Substitutions in a nanobody against a STAS/SEC14 domain protein

The target was a STAS/SEC14 domain-containing protein from Bacteroidota, possibly a single domain of it. The site was a helical surface mixing charged and hydrophobic side chains. All structures and binding changes described here were computed predictions, not observations.

Target sequence: MKTVFEEDYLICHFDEESKVLHHIWKDKAKGDNFRKGLLKVYDTYIALKKDHPGLHWLADTRKLSVLPLADQQWLDDTWNELLFVQAGVKTHAVIIGDDAFAKYAMEKFKNTMNKRYASQQIKLETFVDEREAYDWFKKLNREG

Starting nanobody, numbered sequentially along the chain: EVQLVESGGGLVQAGGSLRLSCVASGIDFDDIFLAWYRQPPGNERDWVATILLVSPQYADSVKGRFTVSRDNAKNTLYLQMNSLEPEDTATYYCWDLLNPIWGQGTLVTVSS

The two are predicted to dock like this:
């Protein structure tokens, strides 16, 4: 596992063995830092994908605060298209907090994204710990 | 406040070349996240190209013909368009991915 970049609001690792681009939000991720952080991970993904087909996307959101409505709208209107259509991310995991509300909200989001982007054949899953996410990616690597 | 001004459009014959410019103000040099879109007459806007910090990306219809570049000292994004086809006729827009706003655009007309 290699650190590709680090900010005071976000750290991004590349695990070449598992083929995972893994970003971890810190508690300072707000406003412009949130969108900038995602766009930096996107830039890194595009650069790495050339040499690493099947590269997986892993987001650790456990320290990410509740996003303002404007950022939620930006995710819907701008980001999801960049990610799933333009970058062509096929396999995406999110690590969430271990509480009932976070699980319910993320399950609803997961179902909405899988339906909206069905033609892109994406696999989006949620986990409460990092080990489970990496086990899932290792399974995907054996099948493909 | 972010402001984007496109220029460099004009009339060009098929097979020709043109370079568009997008001058951005109110953007930090370290935070340039810009894209080119185009709107053909009577149609919706289509994505053309994205330039982030390192990795440009292109729509399939322009790959190999169009190249994005930037000059951070001038806060300017460029679109070099080669081997132009009549289908490339459109108003070309620069667009800020962080805070989406549209400029007036610059018209490119490619004659057969």
């Amino acid at each position: 596992m290699k650190t590709v970049f680090e900010e005071d609001y976000l750290i991004c690792h590349f695990d070449e063995e598992s083929k995972v681009l893994h970003h971890i939000w810190k508690d300072k991720a707000k406003g412009d830092n949130f969108r900038k952080g995602l766009l930096k991970v996107y830039d890194t993904y595009i650069a790495l994908k050339k040499d690493h087909p099947g590269l997986h996307w892993l987001a650790d959101t456990r320290k990410l605060s509740v996003l303002p409505l404007a950022d939620q709208q930006w995710l819907d209107d701008t980001w999801n298209e960049l990610l799933f259509v333009q970058a062509g991310v096929k396999t995406h995991a999110v690590i969430i907090g271990d509480d009932a509300f976070a699980k319910y909200a993320m399950e609803k989001f997961k179902n909405t994204m899988n339906k909206r982007y069905a033609s892109q054949q994406i696999k989006l899953e949620t986990f409460v710990d990092e080990r489970e996410a990496y086990d899932w990616f290792k399974k995907l690597n054996r099948e493909g | 406040e972010v402001q984007l001004v496109e220029s460099g459009g004009g009339l060009v014959q098929a097979g020709g070349s043109l370079r568009l410019s997008c001058v951005a103000s109110g953007i930090d040099f370290d935070d340039i996240f810009l894209a080119w879109y185009r709107q053909p007459p009577g149609n919706e806007r289509d994505w053309v190209a994205t330039i982030l910090l390192v990795s440009p990306q292109y729509a399939d219809s322009v790959k190999g013909r169009f190249t994005v570049s930037r000059d951070n000292a001038k806060n300017t994004l460029y679109l070099q368009m080669n081997s132009l086809e009549p289908e490339d006729t459109a108003t070309y827009y620069c667009w800020d991915l962080l805070n989406p706003i549209w400029g007036q655009g610059t018209l490119v007309t490619v004659s057969s």

In the starting model, the binder's CDR1 loop met target Lys36 and Leu39, CDR2 lay against target Tyr42, Asp43 and Ile46, and CDR3 reached target Arg35 and Trp74. This design was the first reference, meaning the best design so far, from which each mutant was made and against which it was judged.

The first mutant combined phenylalanine 33 to tyrosine, leucine 52 to phenylalanine and leucine 98 to asparagine; the computed verdict was strongly detrimental. The original residues, one per loop, had together covered target Arg35, Lys36, Leu39, Tyr42 and Asp43. The mutant could not be placed reliably on the target, and no single substitution could be blamed.

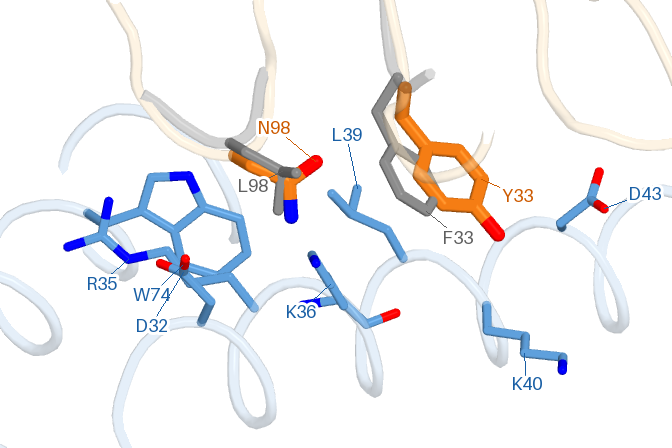
Leucine 98 to asparagine and phenylalanine 33 to tyrosine near target Arg35, Lys36 and Leu39, with old side chains gray, new ones orange and target residues blue. These views use one predicted model apiece and draw its polar contacts as dashes; the discussion ignores those that don't recur across predictions.

Changing proline 100 to isoleucine in CDR3 weakened predicted binding. Both residues rested against target Trp74, but binder Gln57 lost its hydrogen bond to target Tyr42. The local contacts did not explain the decline.

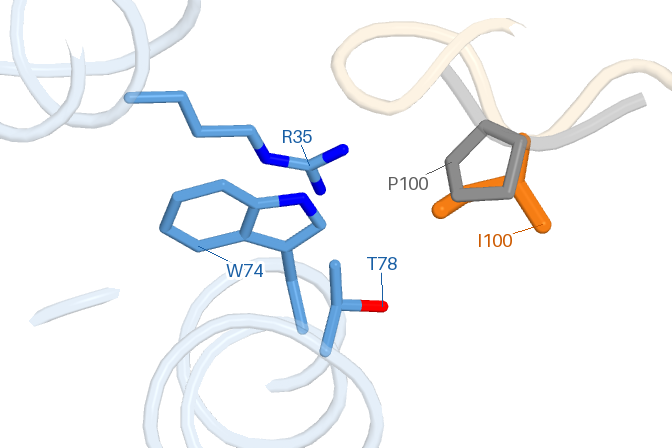
Proline 100 to isoleucine, with target Arg35, Trp74 and Thr78.

The joint effect of leucine 53 to proline, valine 54 to isoleucine and serine 55 to alanine on modelled binding was favorable. Within CDR2, residue 53 shifted from target Lys40 to Asp43, while Ile54 kept the backbone hydrogen bond to target Asp43 and added packing against it and Ala47. Binder Ala55 gave up serine's hydrogen bonds to target Asp43 and its contact with Ile46, and binder Phe33 gained target Lys40. Better packing may have outweighed the lost bonds, though the contributions could not be separated. All three substitutions entered the reference.

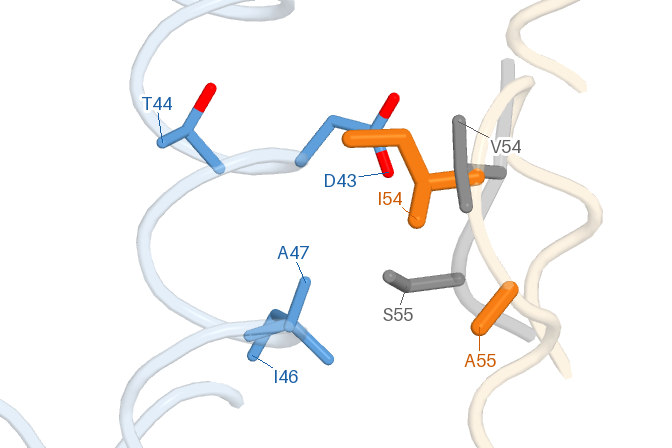
Serine 55 to alanine and valine 54 to isoleucine, with target Asp43, Ile46 and Ala47.

The asparagine 99 to tyrosine mutant was judged inconsequential in the model and was not kept. This CDR3 asparagine had only grazed target Arg35; tyrosine lay against Arg35 and hydrogen-bonded to target Asp32. Binder Asp31, however, lost its packing against target Lys36, perhaps offsetting the gain.

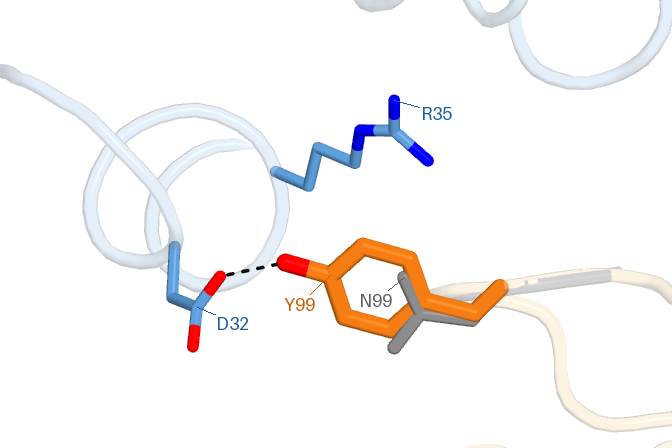
Asparagine 99 to tyrosine, with target Asp32 and Arg35.

The predicted consequence of isoleucine 54 to tyrosine was weaker binding. The backbone bond to target Asp43 survived, but contact with target Ala47 disappeared. An aliphatic side chain probably fitted beside that small residue better than a long, flat aromatic one.

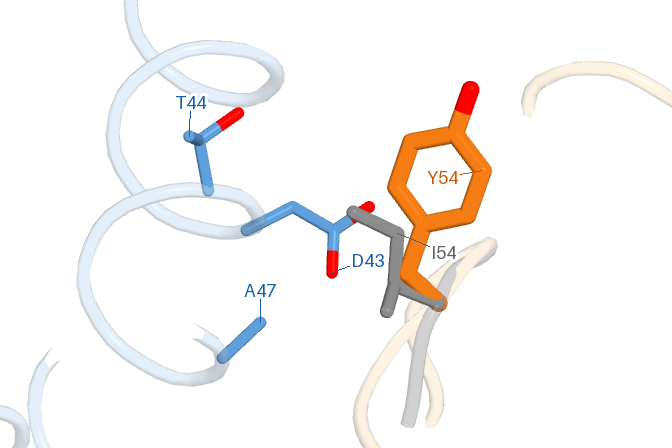
Isoleucine 54 to tyrosine, with target Asp43, Thr44 and Ala47.

The effect of glutamine 57 to leucine on computed binding was favorable. This CDR2 glutamine had touched target Tyr42 and Ile46 and hydrogen-bonded to Tyr42 and the backbone of target Gln86. Leucine made neither bond and simply packed against Ile46 and Gln86. A buried amide must give up its bonds to water, so a nonpolar side chain may have been the cheaper fit. Leu57 was carried forward.

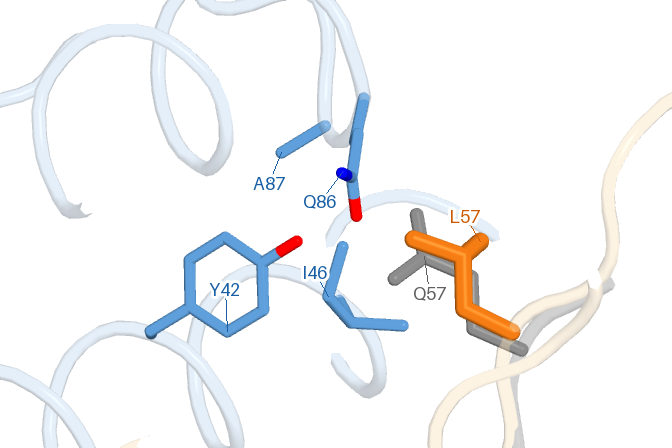
Glutamine 57 to leucine, with target Tyr42, Ile46 and Gln86.

For leucine 52 to serine, the modelled verdict was detrimental. Serine traded packing against target Tyr42 and Asp43 for a hydrogen bond to Asp43. Among other shifts, binder Asp31 lost a salt bridge that it made to target Lys40 in the reference, while binder Thr50 gained a hydrogen bond to target Gln86. The new bonds apparently could not replace leucine's nonpolar bulk.

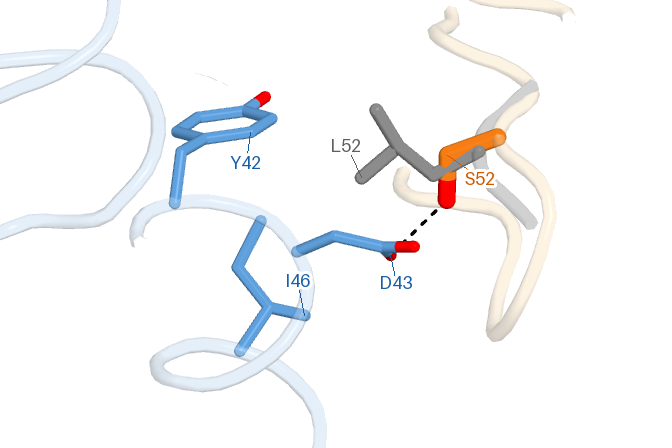
Leucine 52 to serine, with target Tyr42, Asp43 and Ile46.

Changing leucine 98 to isoleucine preserved predicted binding, and the reference stood. Both isomers made a backbone hydrogen bond to target Arg35 and lay against Arg35, Lys36 and Leu39, suggesting that this patch tolerated either branching pattern.

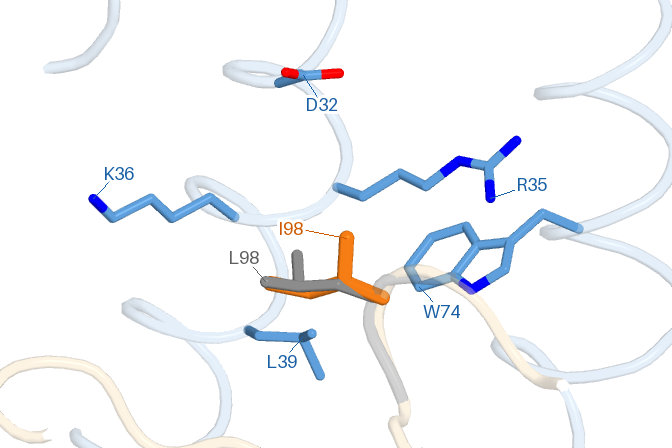
Leucine 98 to isoleucine, with target Arg35, Lys36 and Leu39.

The effect of isoleucine 54 to leucine on modelled binding was neutral, so Ile54 stayed. Leucine retained the contacts with target Asp43 and Ala47, consistent with an aliphatic preference here. Elsewhere, binder Leu52 gained target Ile46, and binder Asp31 lost its bridge to target Lys40.

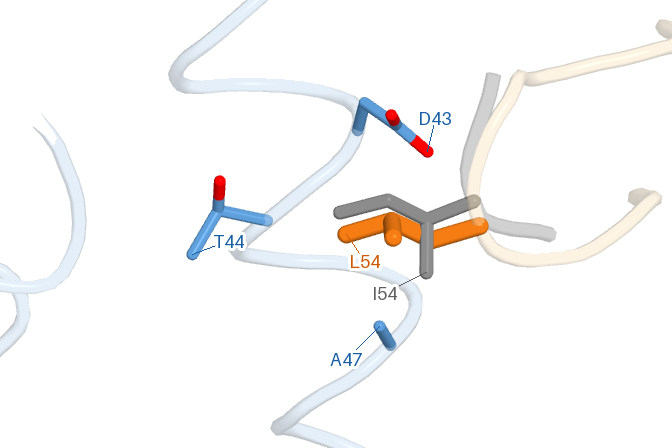
Isoleucine 54 to leucine, with target Asp43, Thr44 and Ala47.

The proline 100 to glutamate mutant came out as inconsequential in the prediction and was not adopted. Glutamate still touched target Trp74 and added a salt bridge to target Arg35 and a hydrogen bond to Thr78. It also sat near the like charge of target Asp77, while binder Phe33, Pro53 and Ile54 each lost some packing. Gains and costs plausibly cancelled.

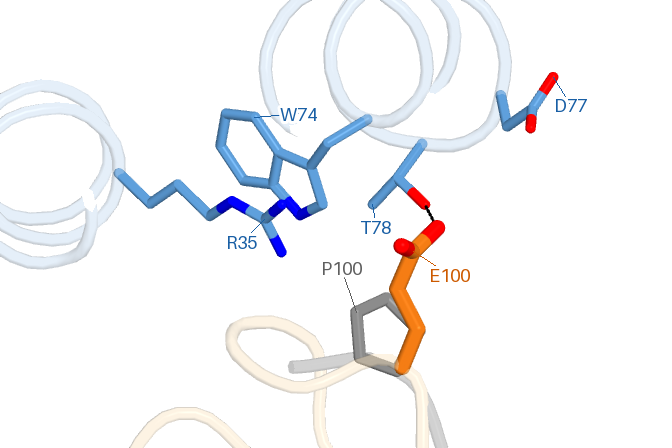
Proline 100 to glutamate, with target Arg35, Trp74, Asp77 and Thr78.

The consequence of proline 56 to threonine was stronger predicted binding. Neither residue made lasting contact with the target, so the benefit was presumably indirect, perhaps from freeing the CDR2 backbone of proline's ring. Binder Ala55 now reached target Ile46 and binder Phe33 reached target Lys36, although binder Asp31 lost its bridge to target Lys40 and binder Ile54 left target Ala47. Thr56 joined the reference.

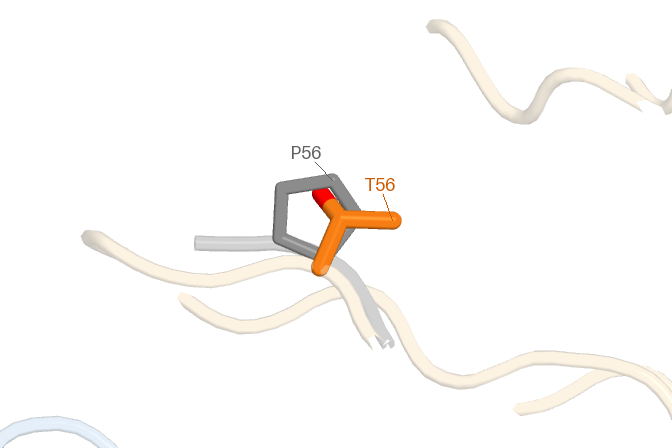
Proline 56 to threonine, with no target residue near enough to be drawn.

The effect of alanine 55 to glutamine on computed binding was detrimental. Glutamine kept alanine's contact with target Ile46 and the backbone bond it had by then formed to Asp43, adding contact with target Ala47 and a hydrogen bond to target Lys50. These gains left the result unexplained, though immobilizing a long polar side chain can be costly.

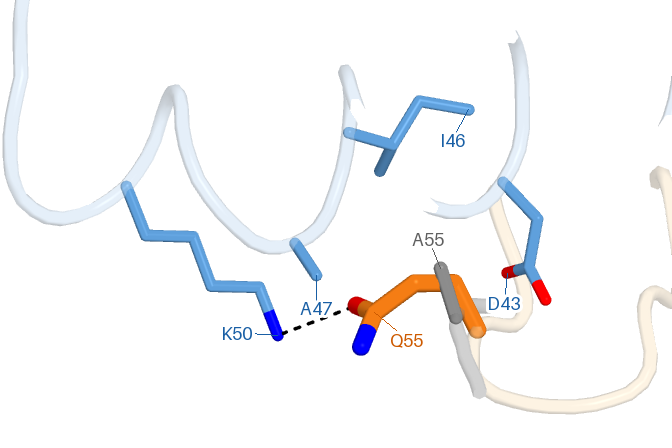
Alanine 55 to glutamine, with target Asp43, Ile46, Ala47 and Lys50.

For leucine 52 to glutamine, the predicted verdict was strongly detrimental. Glutamine still lay against target Tyr42 and Asp43 and added a hydrogen bond to the Asp43 backbone, but binder Phe33 lost target Lys36 and binder Leu57 lost target Ile46. Together with the serine result, this suggested that the position needed hydrophobic character as well as size.

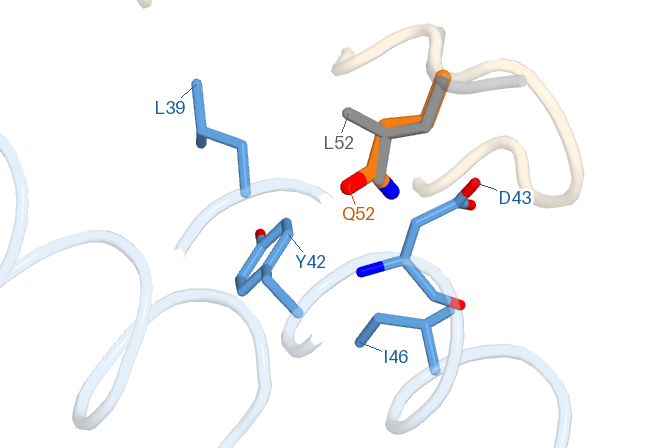
Leucine 52 to glutamine, with target Leu39, Tyr42, Asp43 and Ile46.

Changing phenylalanine 33 to tyrosine alone preserved modelled binding, leaving the reference unchanged. Either CDR1 ring covered target Lys36 and Leu39, though binder Asp31 lost its packing against Lys36. The hydroxyl alone was therefore unlikely to explain the first mutant, although the surrounding design had since changed.

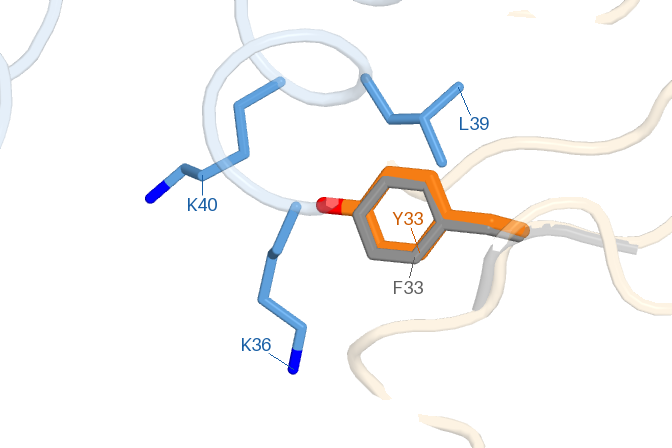
Phenylalanine 33 to tyrosine, with target Lys36, Leu39 and Lys40.

The effect of leucine 97 to glutamate on predicted binding was detrimental. This CDR3 position kept its backbone bond to target Trp74 and its contact with target Leu82, but lost target Leu39. A carboxylate was probably a poor partner for those two leucines, which could not compensate its charge.

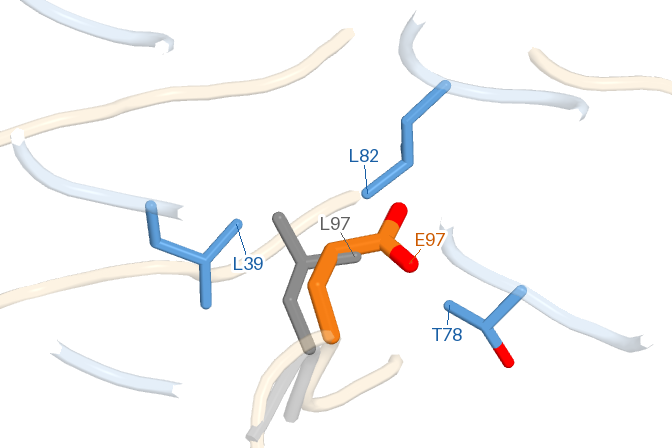
Leucine 97 to glutamate, with target Leu39, Thr78 and Leu82.

A mutant combining leucine 52 to arginine, leucine 57 to glutamine and proline 100 to tryptophan was judged strongly detrimental in the model. The replaced residues had touched target Tyr42, Asp43, Ile46, Gln86, Trp74 and Thr78, and no dependable binding arrangement emerged without them. Earlier results cast suspicion on losing either leucine, but the three effects could not be separated.

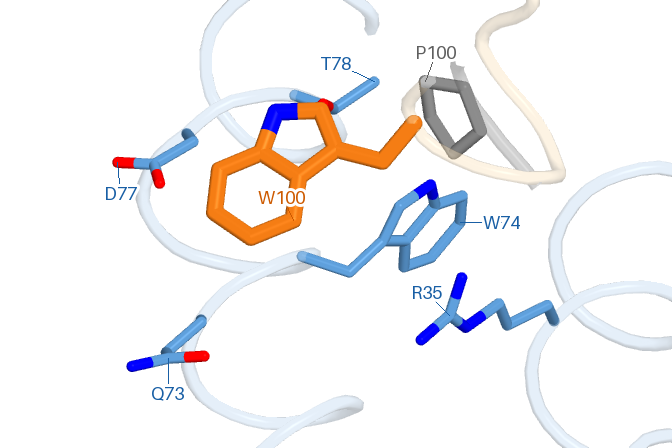
Proline 100 to tryptophan, with target Arg35, Trp74, Asp77 and Thr78.

The best design overall carried Pro53, Ile54, Ala55, Thr56 and Leu57, all in CDR2. Its predicted binding was far better than that of the start, and its interface was modelled with confidence.

Final sequence: EVQLVESGGGLVQAGGSLRLSCVASGIDFDDIFLAWYRQPPGNERDWVATILPIATLYADSVKGRFTVSRDNAKNTLYLQMNSLEPEDTATYYCWDLLNPIWGQGTLVTVSS

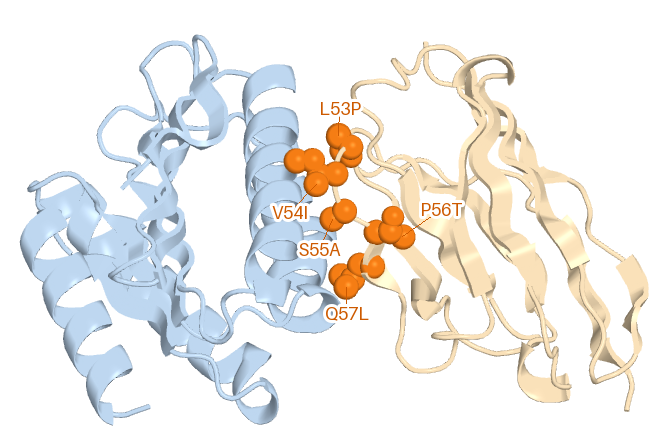
The whole final complex, with the target pale blue, the binder pale orange and the side chains that differ from the start as orange spheres.

Against this target, the predictions favored nonpolar packing supported by backbone hydrogen bonds to target Arg35, Asp43 and Trp74. The clearest preferences were for binder leucines: at 52 against target Tyr42 and Asp43, at 57 against target Ile46 and Gln86, and at 97 against target Leu39 and Leu82. Binder positions 54 and 98 accepted leucine or isoleucine, 33 accepted phenylalanine or tyrosine, and 100 accepted proline or glutamate. Alanine suited 55, and threonine was preferred to proline at 56. Binder Asp31 paired with target Lys36, and framework Tyr37 and Trp47 hydrogen-bonded to target Gln86, though these were never varied. The predictions disfavored polar residues at 52, tyrosine at 54, glutamine at 55 or 57, glutamate at 97 and isoleucine at 100, and extra side-chain hydrogen bonds alone were no sign of a better design.